Engineer: The target is CcmA, a bactofilin-family protein from unclassified Lachnospiraceae.

Target sequence: MGKKADEYIASRVNSVIGRGTEFEGTIRTKETIRVEGFVKGNIISEGTVIIGNGGNVDGKIEATNILVGGEVHGELFASEKIEANSSGRIFGNLHTKGLIVDEKALFQGTCEMTGREESKAEKEAPKETEEAKETA

Starting minibinder: SKRYVLQAKNISKATAEKAEALLRKISKNKKNAVAMELKSGKWAVNFNTKSKKEREEGLAAVKKKFPDIKDIELRTYEPPQ

Predicted structure:
Amino acid sequence: MGKKADEYIASRVNSVIGRGTEFEGTIRTKETIRVEGFVKGNIISEGTVIIGNGGNVDGKIEATNILVGGEVHGELFASEKIEANSSGRIFGNLHTKGLIVDEKALFQGTCEMTGREESKAEKEAPKETEEAKETA
Amino acid sequence: SKRYVLQAKNISKATAEKAEALLRKISKNKKNAVAMELKSGKWAVNFNTKSKKEREEGLAAVKKKFPDIKDIELRTYEPPQ
């Protein structure tokens, strides 16, 4: 079944928007919600939002973790992590501490990373000529 | 307005971070370039800009500095109004 995170998520799902359901509005929950239908509007969770394969969200998602296996258009705000599996398709802007994407997932958007330090590569860019001199 | 995307996949973490830094210098906007981890444990860099010229400059720079990158994809799309 998977790693510790997968077991945690599977044991904590309290709400499901099932396949064939269409909802427009705002969903608020303190717990994990799984979406396999269509939601237009806002999903606000204090836990995890899971967009399953076949799920489709158009709007804004705010959660601690967001797992994307379906299609999302809009803005995603995760205080900890956004993860897209192989069927995930994300069109929009991400705000998160961590972003993990399956190689087959589609991501068309921007990502604002929070709490991340500047990469070492930005500090090393001015020294590229010296490295080429030594290795060539 | 249109968005111009350059995505290089299946690269090392070090290469993705170096490509991210390179692309951020071209665009001057850190949000346009992000190094991201793939589930395989490999990495990718995603560059998303409103300027076709920036994407062309980014592509040329990435190919020149990182000639070993083979999986580069270009996309163009119009975001919803």

Analyst: Every structure and outcome here is predicted, and none rests on a binding measurement.

Engineer: Binder Asn48, on strand 3, hydrogen-bonds to the target's Gly109 backbone and rests against Gly109 and Thr110. How does N48D affect the predicted favourability of binding?

Analyst: It rises sharply, making this the current lead. Asp48 keeps its Gly109 contacts but leaves Thr110. The pose shifts, and binder Lys31 gains a backbone hydrogen bond with target Cys111, while binder Met36 leaves target Phe107. Aspartate may be a better hydrogen-bond acceptor here.

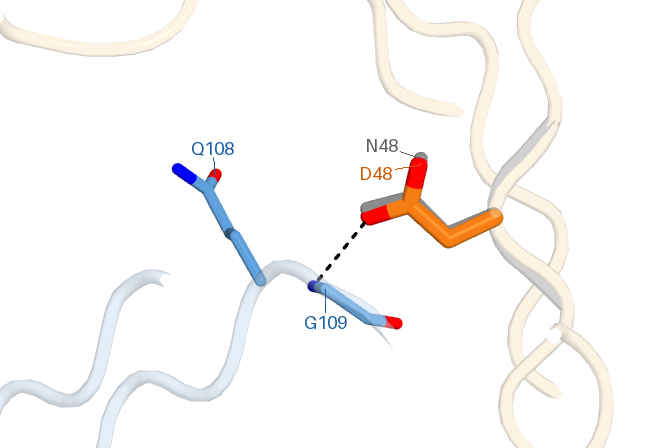
N48D beside target Gln108 and Gly109, with the old side chain gray, the new one orange and target residues blue. Each close-up shows one of several predicted models, with close polar atoms joined by dashes; the text follows the consensus of the predictions, so the two can differ.

Engineer: Binder Asp48 bonds to target Gly109, and binder Tyr77, on strand 4, lies against target Gln108. Predict the consequence of D48I/Y77W for engagement.

Analyst: Probably far weaker engagement, and no reliable pose emerges. Isoleucine's side chain cannot hydrogen-bond and tryptophan adds bulk, so either could be responsible.

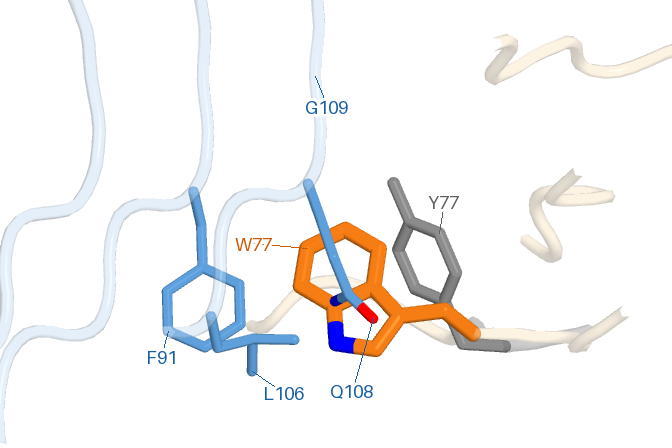
Y77W with target Phe91, Leu106, Gln108 and Gly109.

Engineer: The binder's loop residue Asn32 grazes target Thr110, and its Met36, on strand 2, sits against target Leu99 and Val101. Is N32E/M36I a downgrade from the current lead?

Analyst: No, a predicted upgrade, and both substitutions carry forward. Glu32 still only grazes Thr110, while Ile36 reaches Phe107 as well as Leu99 and Val101. Binder Lys9 also regains a hydrogen bond to the target's Glu103 backbone. Branched, strand-favouring isoleucine plausibly suits this hydrophobic patch, though the credit cannot be divided.

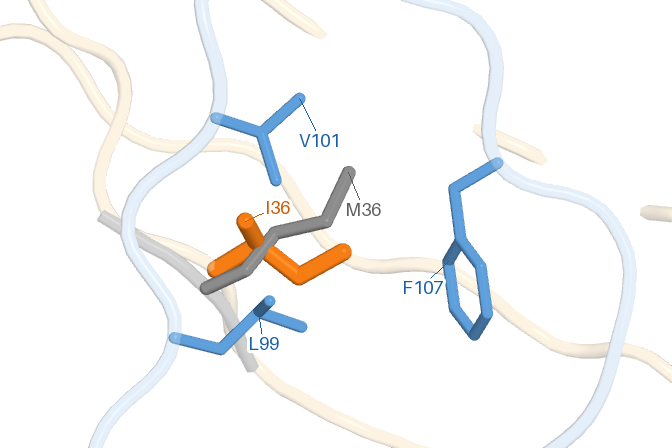
M36I with target Leu99, Val101 and Phe107.

Engineer: Binder Glu32 only skims target Thr110. What does E32K do to the favourability of binding?

Analyst: It goes down in the prediction. Lys32 skims Thr110 too, and binder Pro80 newly meets target His73. The charge reversal may matter, but these contacts don't explain the loss.

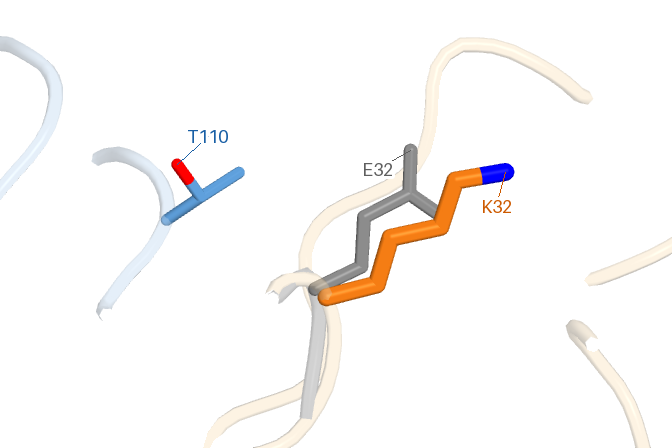
E32K beside target Thr110.

Engineer: The binder's Lys30, in a loop, forms a salt bridge with target Glu122, and its Asp48 bonds to target Gly109. What would K30I/D48V mean for engagement?

Analyst: Probably much weaker engagement, in a different pose. Ile30 has no lasting contact, and Val48 lies against target Gln108 instead. Two polar interactions disappear together, and either loss could be costly.

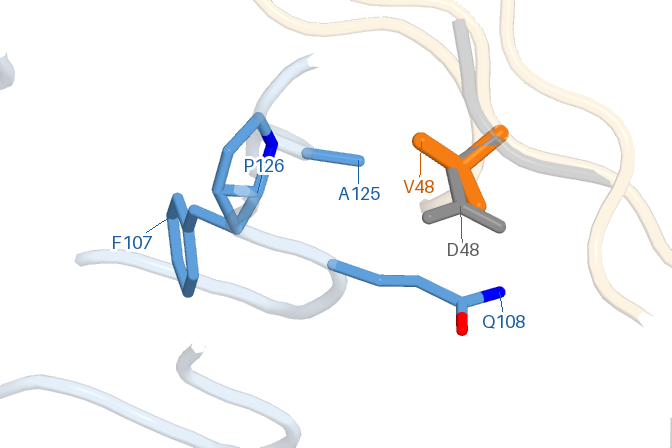
D48V with target Phe107, Gln108, Ala125 and Pro126.

Engineer: Binder Asn10, on strand 1, has no consistent target contact. Should N10G count as a downgrade?

Analyst: No, essentially a lateral move in the prediction, so the current lead stays. Gly10 makes no consistent contact either, suggesting this side chain contributes little.

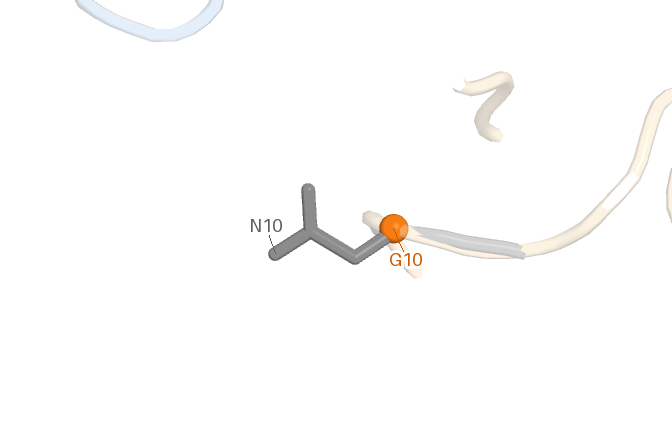
N10G, with no target residue close enough to be drawn.

Engineer: Binder Glu37, on strand 2, pairs backbones with target Val101, and binder Asn46, on strand 3, brushes target Phe107 and Gly109. How is favourability affected by E37D/N46W?

Analyst: It is predicted to fall steeply. Asp37 keeps its pairing and touches target Ile100, while Trp46 packs against Phe107 and bonds to the Gly109 backbone. But the pose shifts, and although binder Lys39 also reaches Ile100, the binder loses hydrogen bonds from Lys9, Lys39 and Asp48 to target Glu103, Val101 and Gly109, respectively. Tryptophan's bulk or aspartate's poor fit in strands might disturb the alignment.

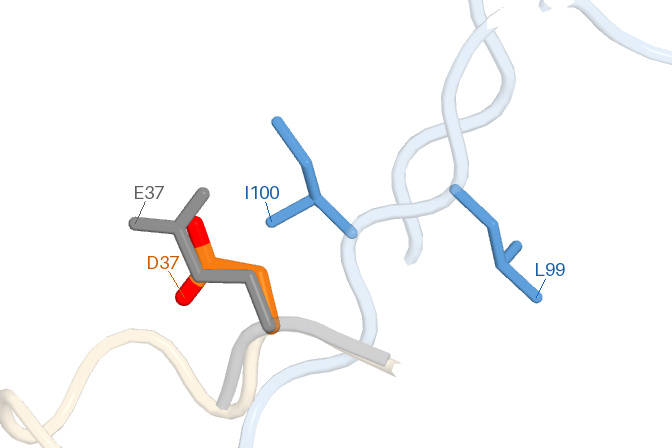
E37D with target Leu99 and Ile100.

Engineer: Binder Tyr77 rests on target Gln108. Predict engagement with Y77Q.

Analyst: Probably far weaker. Gln77 makes only glancing contact with target Gln108 and Gly109, the pose shifts, and binder Lys9 loses its bond to target Glu103. The flat aromatic ring may provide support that a flexible amide cannot.

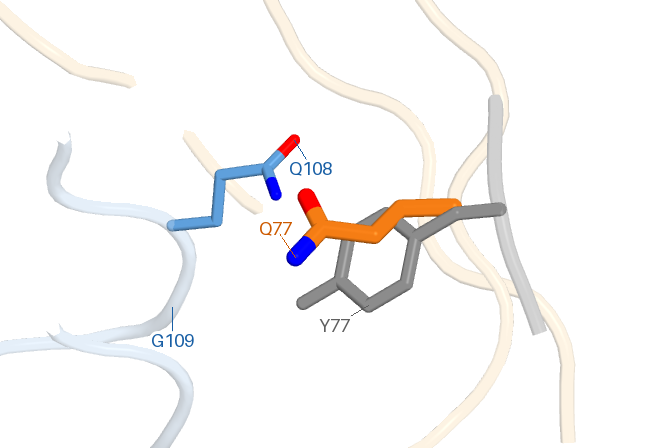
Y77Q beside target Gln108 and Gly109.

Engineer: Binder Asn10 lacks a steady partner, while binder Val34, on strand 2, contacts target Cys111 and Met113. Is N10G/V34N a step down?

Analyst: No, it is predicted to be about level, and neither substitution is kept. Gly10 brushes target Glu103, and Asn34 holds Cys111 but loses Met113. That hydrophobic contact seems dispensable, at least in this pairing.

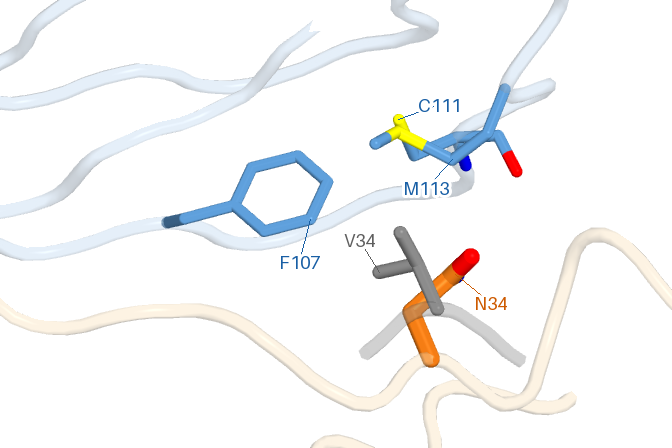
V34N with target Phe107, Cys111 and Met113.

Engineer: Binder Glu37 meets target Val101 backbone to backbone. How does favourability respond to E37W alone?

Analyst: Computed favourability goes down. Trp37 keeps that bond, adds a backbone bond to target Leu99 and covers target Ile100, while binder Arg75 bonds to target Gln108. These added contacts don't account for the decline. Glutamate's length and charge together may suit this position.

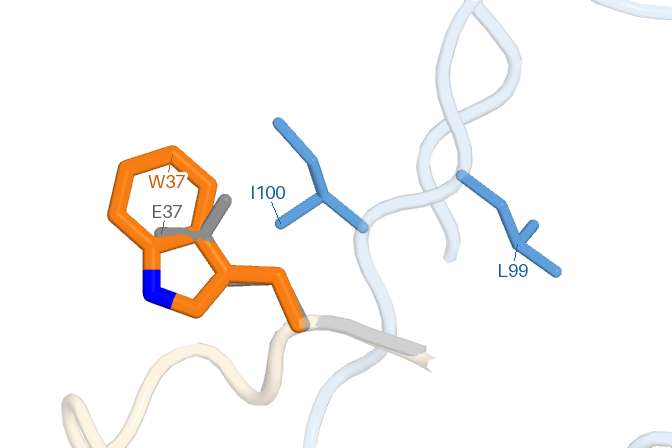
E37W with target Leu99 and Ile100.

Engineer: Binder Asp48 touches target Gly109 and bonds to its backbone. What do you expect of engagement with D48T?

Analyst: Probably weaker engagement. Thr48 keeps both contacts, and the binder's Gln7, Asn46 and Arg75 gain hydrogen bonds to target Phe107, Gly109 and Gln108, respectively. Since aspartate outperforms both asparagine and threonine in the predictions, its charge may matter beyond simply making a bond.

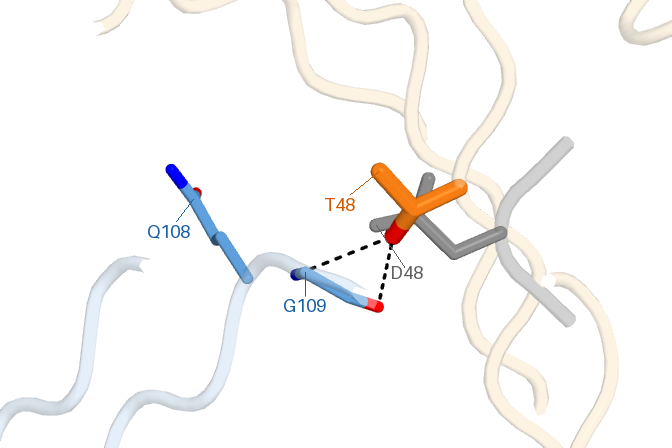
D48T beside target Gln108 and Gly109.

Engineer: Binder Asn46 only just reaches target Phe107 and Gly109. Would N46H be a downgrade?

Analyst: No, it is a predicted upgrade and becomes the current lead. His46 packs against Phe107 and hydrogen-bonds to the Gly109 backbone, and binder Arg75 bonds to target Gln108. Tryptophan makes the same contacts in E37D/N46W, but histidine's smaller ring may supply them without disturbing neighbouring bonds.

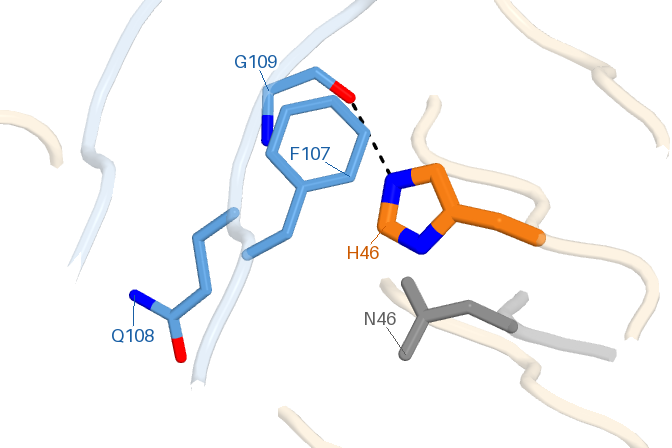
N46H with target Phe107, Gln108 and Gly109.

Engineer: Neither Ser1, at the binder's N-terminus, nor Glu57, on its helix 2, contacts the target steadily. How does S1R/E57K affect favourability?

Analyst: It is predicted to drop. Neither new residue finds a steady partner, so direct contacts offer no explanation. The added positive charge could act at a distance or on the binder's own fold.

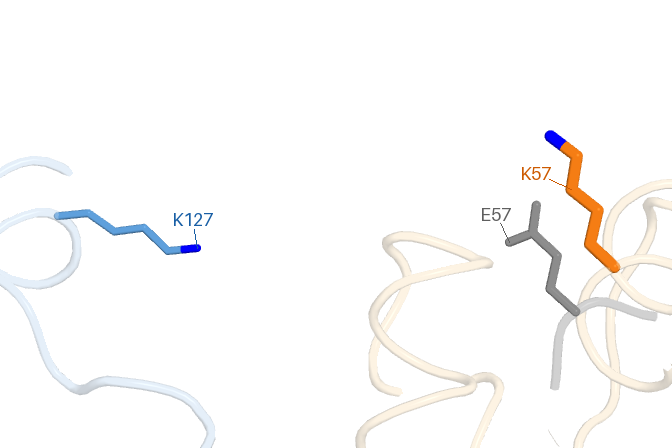
E57K with target Lys127.

Engineer: Binder Tyr77 still lies on target Gln108. Predict the consequence of Y77D for engagement.

Analyst: Probably much weaker engagement. Asp77 touches Gln108, but the pose shifts. Binder Leu38 comes against target Glu103, while binder Lys9 and Asn10 lose their hydrogen bonds to it. A short, charged side chain seems a poor replacement for the ring's broad surface.

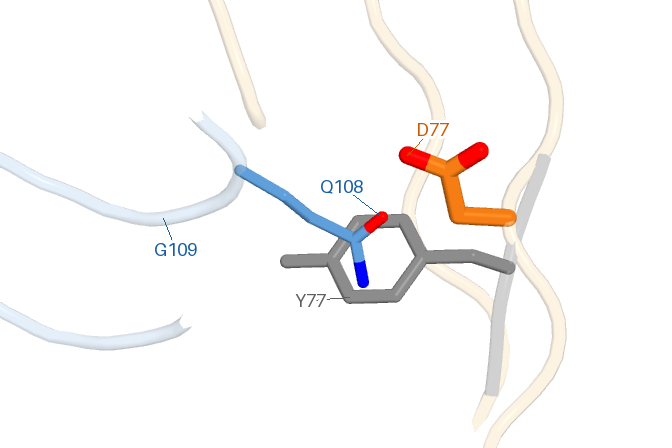
Y77D beside target Gln108 and Gly109.

Engineer: Starting from that same contact between binder Tyr77 and target Gln108, is Y77P a downgrade?

Analyst: Yes, a large one in the prediction. Pro77 still meets Gln108, and binder Glu20 gains a salt bridge with target Arg116. Merely touching Gln108 appears insufficient: proline lacks the aromatic face and may also distort the strand.

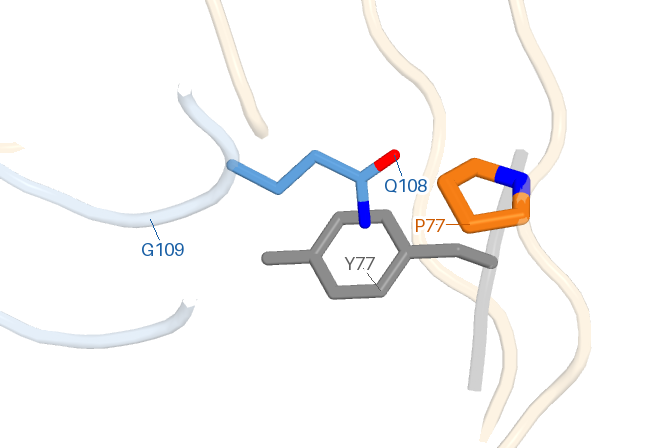
Y77P beside target Gln108 and Gly109.

Engineer: Binder Val34 nestles against target Cys111 and Met113. What happens to favourability with V34I?

Analyst: It is essentially unaffected in the prediction, so valine stays. Ile34 keeps both contacts. Binder Gln7 gains a hydrogen bond to the target's Phe107 backbone, while binder Asn10 loses one to target Glu103. As with asparagine, the position seems tolerant.

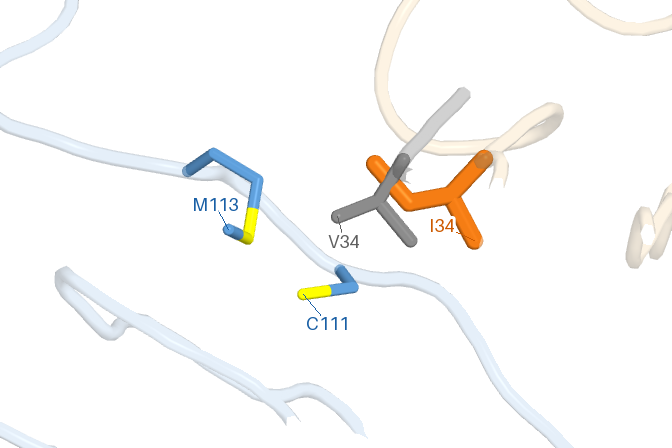
V34I with target Cys111 and Met113.

Engineer: Binder Ser51 sits in a loop with no persistent target contact. How would S51L change engagement?

Analyst: Probably no real change, and it is not kept. The pose shifts, but Leu51 finds no lasting partner, so its hydrophobic surface presumably goes unused.

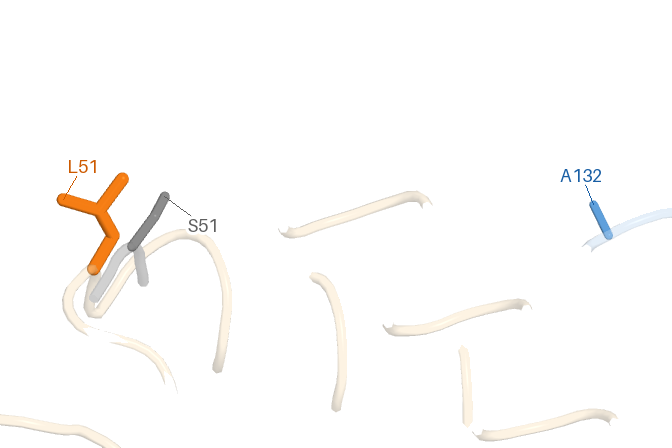
S51L with target Ala132.

Engineer: Which design comes out best overall?

Analyst: The one carrying N32E/M36I/N46H/N48D, predicted to bind far better than the start, with a confidently modelled interface.

Final sequence: SKRYVLQAKNISKATAEKAEALLRKISKNKKEAVAIELKSGKWAVHFDTKSKKEREEGLAAVKKKFPDIKDIELRTYEPPQ

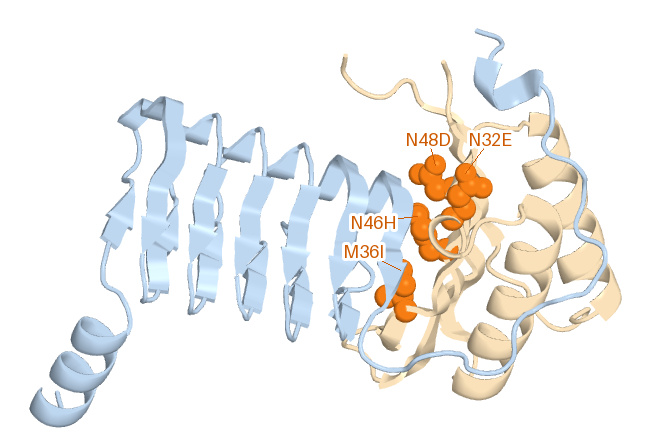
The final complex, with the target pale blue, the binder pale orange and side chains that differ from the start as orange spheres.

Engineer: What does this target want from a binder?

Analyst: The predictions favour a binder that pairs with the target's strands: binder Glu37 and Lys39 make backbone bonds to target Val101, and binder Lys31 to target Cys111. Lys39 also forms a salt bridge with target Glu83.

On the binder, they favour aspartate at 48 for the target's Gly109 backbone, a compact polar ring at 46 for Phe107 and Gly109, and tyrosine at 77 against Gln108, which binder Arg75 also hydrogen-bonds. Isoleucine at 36, introduced together with glutamate at 32, covers the target's Leu99, Val101 and Phe107. Binder positions 10, 34 and 51 tolerate the substitutions tried.

The predictions argue against replacing the binder's Tyr77, Asp48 or Glu37, and against added positive charge at 32 or at 1 and 57 together. Extra contacts alone are a poor guide, since several variants gain them and are still predicted to bind more weakly.